Designing a minibinder against an NYN domain-containing protein

This site on an NYN domain-containing protein posed a mixed chemical problem. Its helices and loops presented hydrophobic side chains among amides and charged groups, so a binder had to cover greasy surface without leaving polar atoms stripped of both water and partners.

Target sequence: MTSQHELQNTKPRVGIFVDVQNIYYTCRESYGKNFDYNAFWRVMAQQYNIECAFAYAIYRGDEKQSQFQNILRAIGFEVKLKPFIQRRDGSAKGDWDVGITIDMLEHGKNLDKVILLSGDGDFALLLGHLKSQYNVSCDVYGADRLTAEALKQSAEQFHLIDNTFLL

Starting binder, 78 residues: NDDDDGGYYSKAELDYMFNQKIRQYRELKAASTNPRYRSIAEEIIRVLQQMMVAGPSEQPRLERELIRLVAALKRTPQ

Co-folded model of the target and the binder:
Amino acid sequence: MTSQHELQNTKPRVGIFVDVQNIYYTCRESYGKNFDYNAFWRVMAQQYNIECAFAYAIYRGDEKQSQFQNILRAIGFEVKLKPFIQRRDGSAKGDWDVGITIDMLEHGKNLDKVILLSGDGDFALLLGHLKSQYNVSCDVYGADRLTAEALKQSAEQFHLIDNTFLL
Amino acid sequence: NDDDDGGYYSKAELDYMFNQKIRQYRELKAASTNPRYRSIAEEIIRVLQQMMVAGPSEQPRLERELIRLVAALKRTPQ
Repeated sequence: MTSQHELQNTKPRVGIFVDVQNIYYTCRESYGKNFDYNAFWRVMAQQYNIECAFAYAIYRGDEKQSQFQNILRAIGFEVKLKPFIQRRDGSAKGDWDVGITIDMLEHGKNLDKVILLSGDGDFALLLGHLKSQYNVSCDVYGADRLTAEALKQSAEQFHLIDNTFLL
Repeated sequence: NDDDDGGYYSKAELDYMFNQKIRQYRELKAASTNPRYRSIAEEIIRVLQQMMVAGPSEQPRLERELIRLVAALKRTPQ
């Protein structure tokens, strides 16, 4: 057993799961600004060993977003894309809730901490399950006044997105 | 401002993020004494610079190259 190597590798092993559309819209509504993925990654990498990082985005067939997707990849995210689907009633849903849930369950079992970027209260049940079944620490980053109370209550820690993480 | 109509980042914001990342790779390159590591970091910088100006038809090729280079850098001792 190499204690010195274990100490250097004892930073908590984390997975980062970003609900890109939610973060985009909530940061713009709350702050009028866009989320700074570079700044976020830098802060996370100082504290944690980032084992996996996923950005879940909606692809609208609009190629001017390919640069955004590529900068996320350069930062360290694996970008997962779903097509944009408009329903008959005029509402629009590109829904990653199930996909994010599956990935957080599958990866979370092997992690010390899961970090979710979303304000969507539908994830509160998932965070509760991860804690109760796998004893996984779950943190949430979300925008001011646009993060569901149930989600904040289910998280081990809720972190407000502030100017540190805004462009 | 045309950048607020599609739920996307503006060109200025994207350029800023690309330039931040390019700066980070330049710092990693400067700190390394391994010629292989330095060479891969330089290639990543070149790909990022190309991505900033490339049209949509070129972005998939640049994406594949970036993914390959980032994985190679991770495997290379500093």

All structures and effects on binding described here were computed by a predictive model, not measured.

At the start, the binder's first helix laid Leu14, Met17, Phe18 and Lys21 across a target patch that included Phe68, Ile71, Ala74 and Ile75. Binder Tyr9 reached in from the preceding loop, while the second and third helices met target Gln67, Asn70 and Arg73. Each variant was made from the running best and compared with it.

Y8G, in the binder's N-terminal loop, left predicted affinity about the same. Tyr8 had rested against target Gln65 and made a backbone hydrogen bond to target Tyr24, whereas glycine only grazed target Tyr24 and Asn34. The ring appeared dispensable, and the swap was not kept.

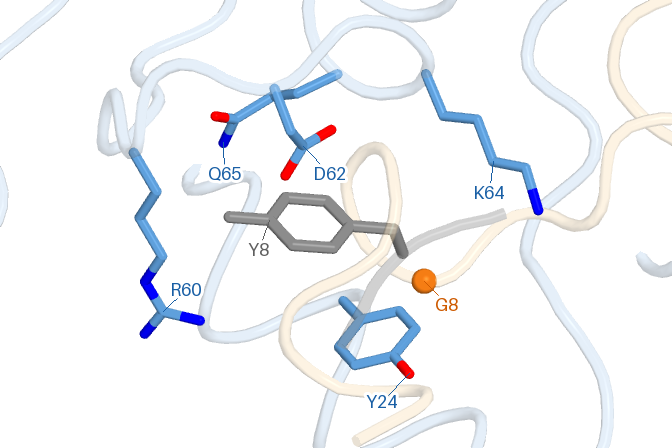
Y8G with the old side chain in gray, the new residue in orange, and target Tyr24, Arg60, Asp62, Lys64 and Gln65 in blue. Dashes in these pictures mark polar contacts in a single prediction; the text goes by what most predictions agree on, which may be fewer bonds.

D4E, earlier in that loop, was predicted to be tolerated, without a gain. Aspartate had only brushed target Arg28, and the longer acid found no lasting partner. A new hydrogen bond from binder Tyr8 to target Asp62 brought no evident benefit.

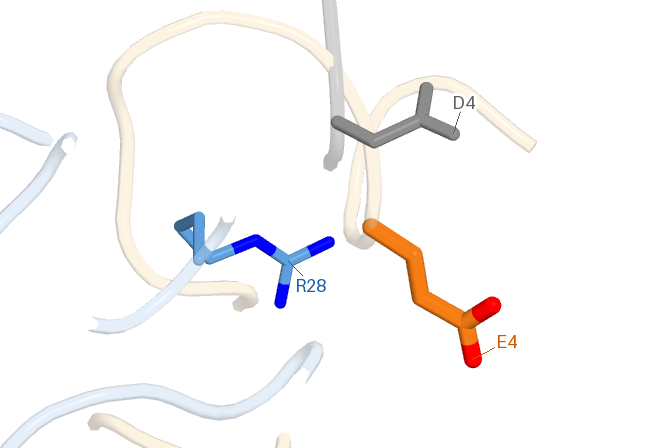
D4E shown with target Arg28.

With Y8W, the design was about as likely to bind as before, by the model. Tryptophan kept the backbone hydrogen bond and spread over target Val20, Gln21, Tyr24, Gln65 and Phe68. Covering more surface here did not pay, so the starting design remained the running best.

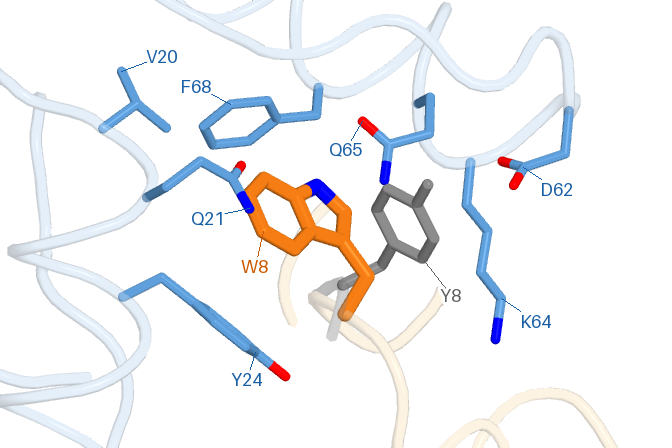
Y8W among target Val20, Gln21, Tyr24, Gln65 and Phe68.

D5Y was predicted to strengthen binding and became the running best. Neither residue at this loop position held a steady target contact in that comparison. Binder Tyr8 traded target Tyr24 and Gln65 for Lys64, and binder Met17 lost a backbone hydrogen bond to target Asn38. These contacts did not explain the gain, although removing a charge from a run of aspartates may have changed how the loop settled.

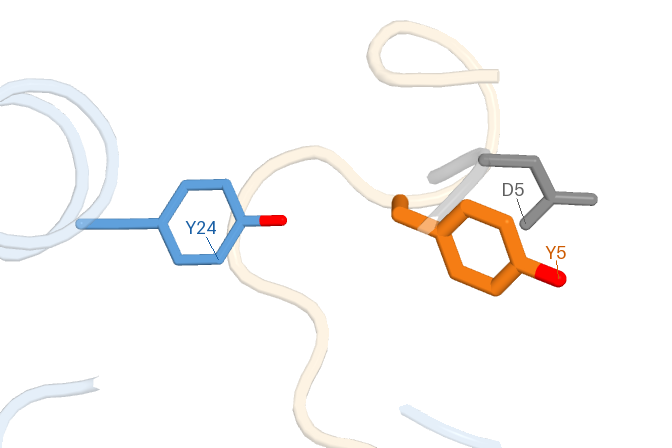
D5Y near target Tyr24, with the old binder laid onto the new pose.

D4E, tried with Tyr5 in place, made no appreciable difference to predicted affinity. A glancing contact with target Arg60 disappeared, as did the packing of binder Tyr8 against target Lys64, which suggested that neither mattered much.

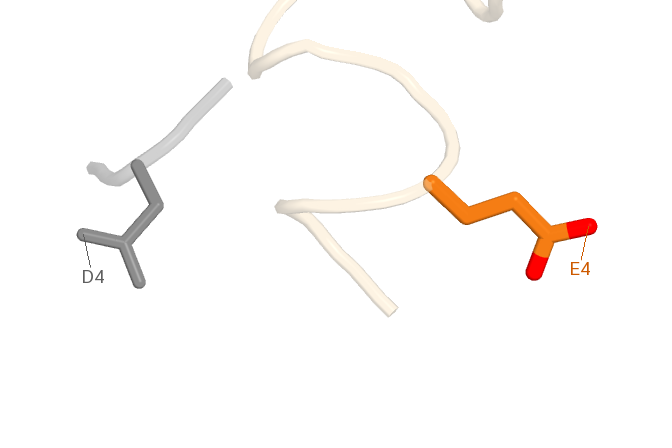
D4E with the old binder laid onto the new pose and no target residue close enough to draw.

K21H, in the first helix, gave a poorer predicted binder. Lysine had lain against target Ile71, Ala74 and Ile75, presumably using its methylene chain as a hydrophobic surface. Histidine hydrogen-bonded to target Asn38 and the backbone of Ala74, and still touched Ala74 and Ile75, but left Ile71. Its short, rigid ring may have fitted too awkwardly for the new bonds to compensate.

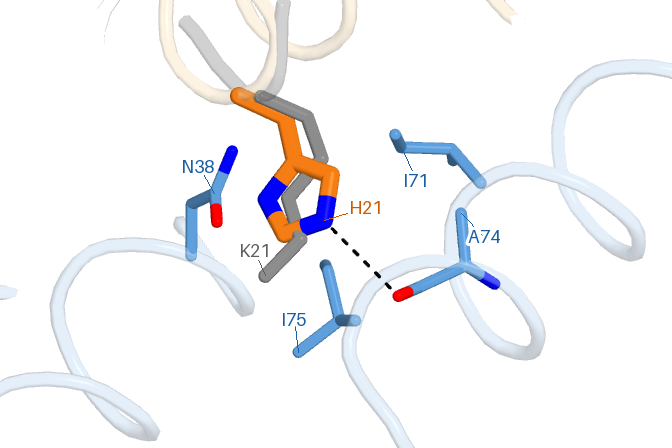
K21H beside target Asn38, Ile71, Ala74 and Ile75.

After M17Q, a turn earlier on that helix, predicted affinity fell sharply. Methionine had nestled among target Tyr37, Ile71 and Leu167. Glutamine kept Ile71 but gave up the other two and hydrogen-bonded to target Asp36 and Asn38, while binder Gln59 lost its bond to target Asn70. Since methionine and glutamine are similar in length, the likely cost was putting an amide where the target offered a hydrophobic seat.

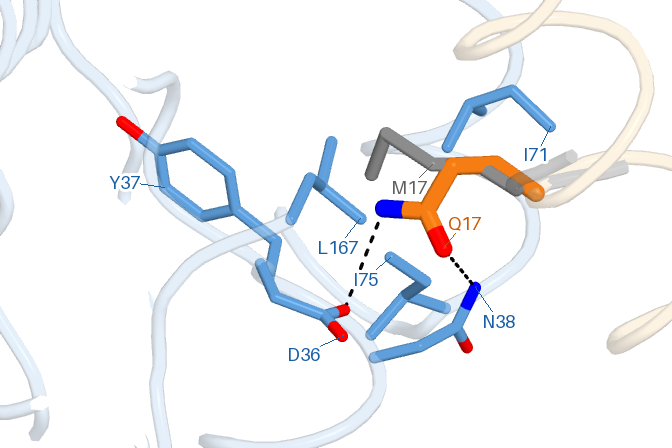
M17Q with target Asp36, Tyr37, Asn38, Ile71, Ile75 and Leu167.

Y8E was predicted to weaken binding. The loop residue moved from target Lys64 to Tyr24, and target Gln67 lost both its packing with binder Leu14 and its backbone hydrogen bond from binder Met52. Glycine and tryptophan had been tolerated here, albeit before D5Y, so the added negative charge was a more plausible culprit than the missing ring.

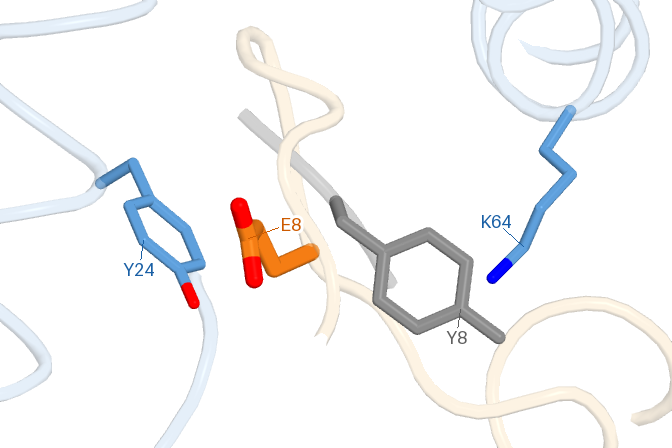
Y8E alongside target Tyr24 and Lys64.

K21W made the design far less likely to bind, by the model. Tryptophan kept target Ile71 but abandoned Ala74 and Ile75 for Asn38 and Leu167, adding a hydrogen bond to target Asp36. The binder shifted, and its Tyr9 lost the hydrogen bond to the backbone of target Phe35 and the packing against Tyr37. The indole was probably too bulky for the original arrangement.

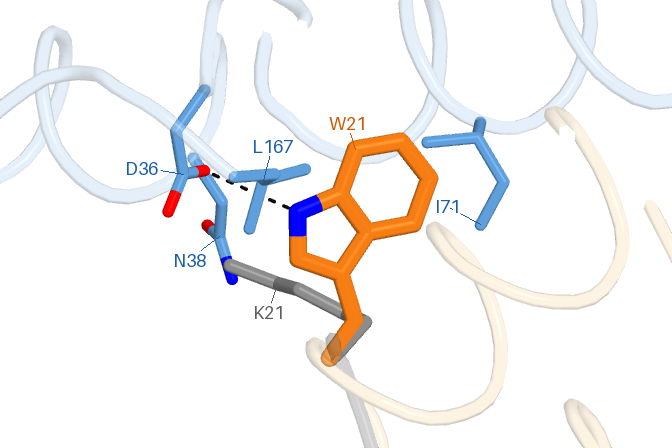
K21W with target Asp36, Asn38, Ile71 and Leu167, the old binder laid onto the new pose.

E63D, in the third helix, was predicted to be roughly neutral. Glutamate had formed a salt bridge with target Arg73, while the shorter aspartate scarcely reached target Asn70 or Arg73. The bridge apparently contributed little, as is common when water competes for both charges.

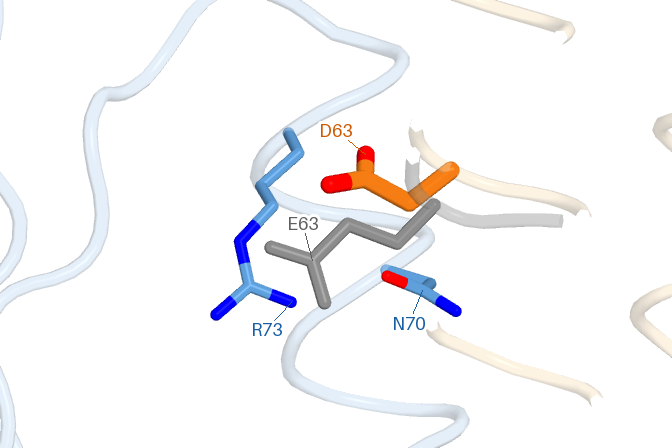
E63D next to target Asn70 and Arg73.

For Q24H, in the first helix, predicted affinity held steady. Histidine lost glutamine's hydrogen bond to target Asn38 and found no replacement. Asn38 instead picked up contacts with binder Gln20 and the backbone of binder Met17, which may have offset the loss.

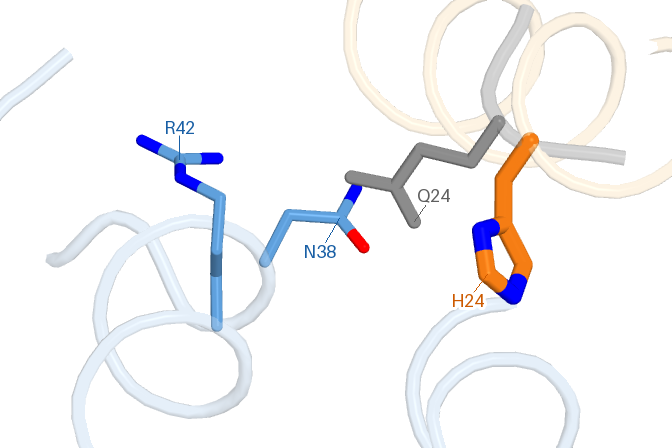
Q24H shown with target Asn38 and Arg42.

L48G, in the second helix, was predicted to be damaging. Leucine had only skimmed target Ala74, and glycine made no steady contact, but target Gln67 also lost its packing with binder Phe18 and its backbone hydrogen bonds from binder Met51 and Met52. Glycine removes bulk and favors helices poorly, so the harm probably came through the binder's own structure. The running best still carried D5Y alone.

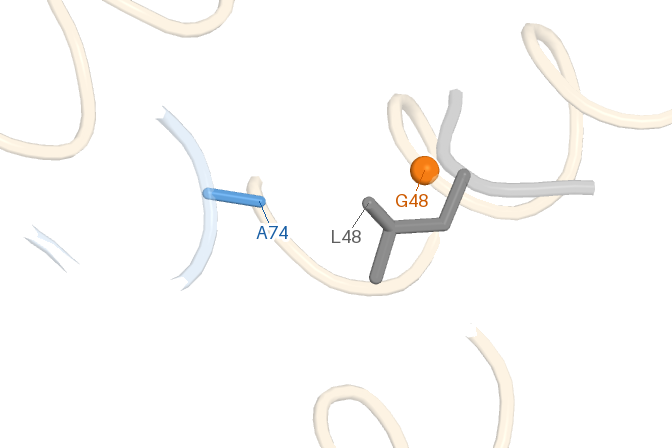
L48G near target Ala74.

K21Q raised predicted affinity and joined D5Y in the running best. Glutamine preserved lysine's packing against target Ile71, Ala74 and Ile75 while hydrogen-bonding to Asn38 and the Ala74 backbone. Binder Met17 and Gln20 also engaged target Asn38, and binder Tyr25 bonded to the target Ala74 backbone, although binder Met52 and Gln59 lost contacts. Histidine had found the same two hydrogen-bond partners, so glutamine's advantage plausibly lay in reaching them with a slim, flexible chain.

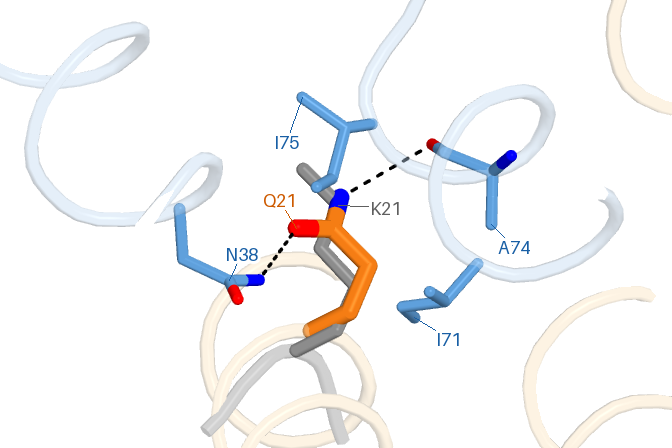
K21Q among target Asn38, Ile71, Ala74 and Ile75.

On this background, D4E was neither a better nor a poorer predicted binder. A faint contact with target Tyr25 became a backbone hydrogen bond, which apparently added little, and the swap was left behind.

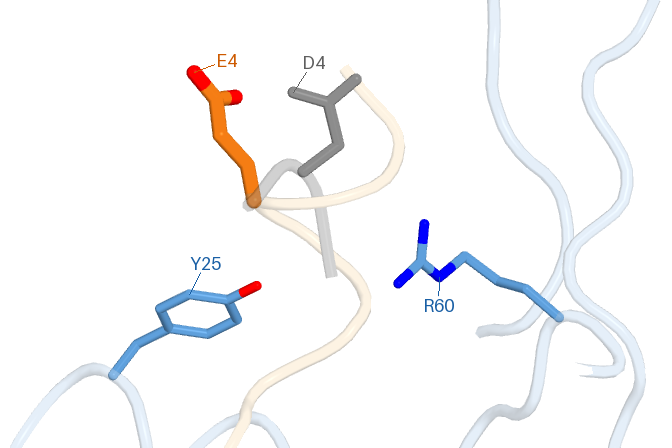
D4E with target Tyr25 and Arg60.

E13Q, in the first helix, left predicted binding essentially unchanged and was not kept. The amide retained the acid's hydrogen bond to target Asn34 and its packing against Leu167, suggesting that the charge was unnecessary. Elsewhere, binder Asp3 gained a salt bridge to target Arg28, and target Ile71 lost contact with binder Gln21 but gained binder Leu14. Touching Ile71 therefore seemed not to be the whole explanation at binder position 21.

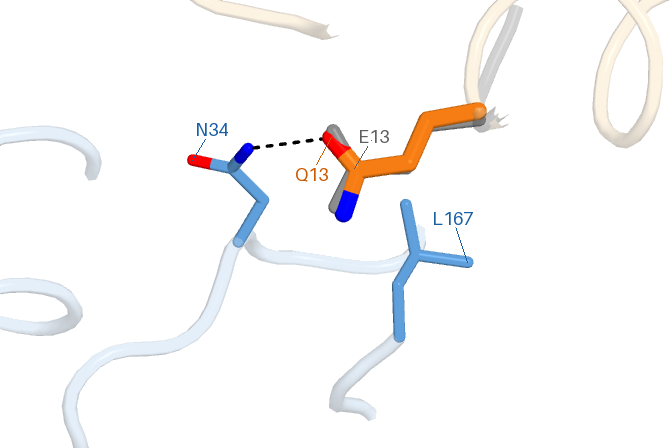
E13Q beside target Asn34 and Leu167.

The best design overall was D5Y+K21Q, a far better predicted binder than the start, with a confidently modelled interface. In its final model, binder Tyr5 rested against target Arg60, a contact not seen when that swap was first made.

Final sequence: NDDDYGGYYSKAELDYMFNQQIRQYRELKAASTNPRYRSIAEEIIRVLQQMMVAGPSEQPRLERELIRLVAALKRTPQ

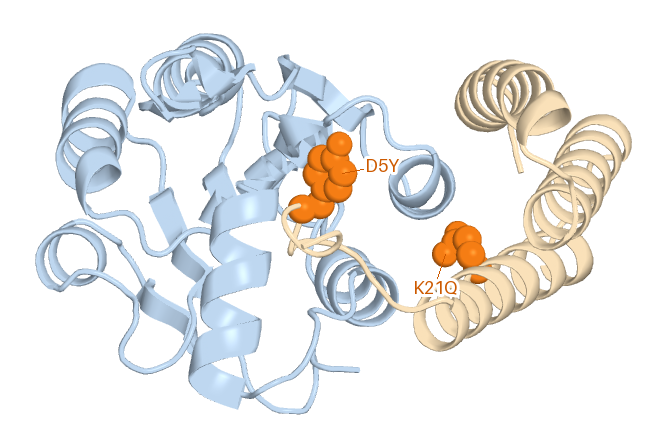
The whole final complex, with the target pale blue, the binder pale orange, and the changed binder side chains Tyr5 and Gln21 as orange spheres.

For this target, the predictions favored a hydrophobic center bordered by well-fitted hydrogen bonds. On the binder, that meant a nonpolar side chain such as Met17 against target Tyr37, Ile71 and Leu167, and a slender amide at position 21 that could both pack and bond to target Asn38 and the Ala74 backbone. Binder Tyr9, Leu14 and Phe18 supplied further aromatic and aliphatic packing, though no swap tested them. Tyrosine was preferred to aspartate at binder position 5 for uncertain reasons, while positions 4, 13, 24 and 63 tolerated the modest swaps tried. The predictions disfavored a polar replacement for binder Met17, rings at position 21, an acid at position 8 and glycine in place of Leu48.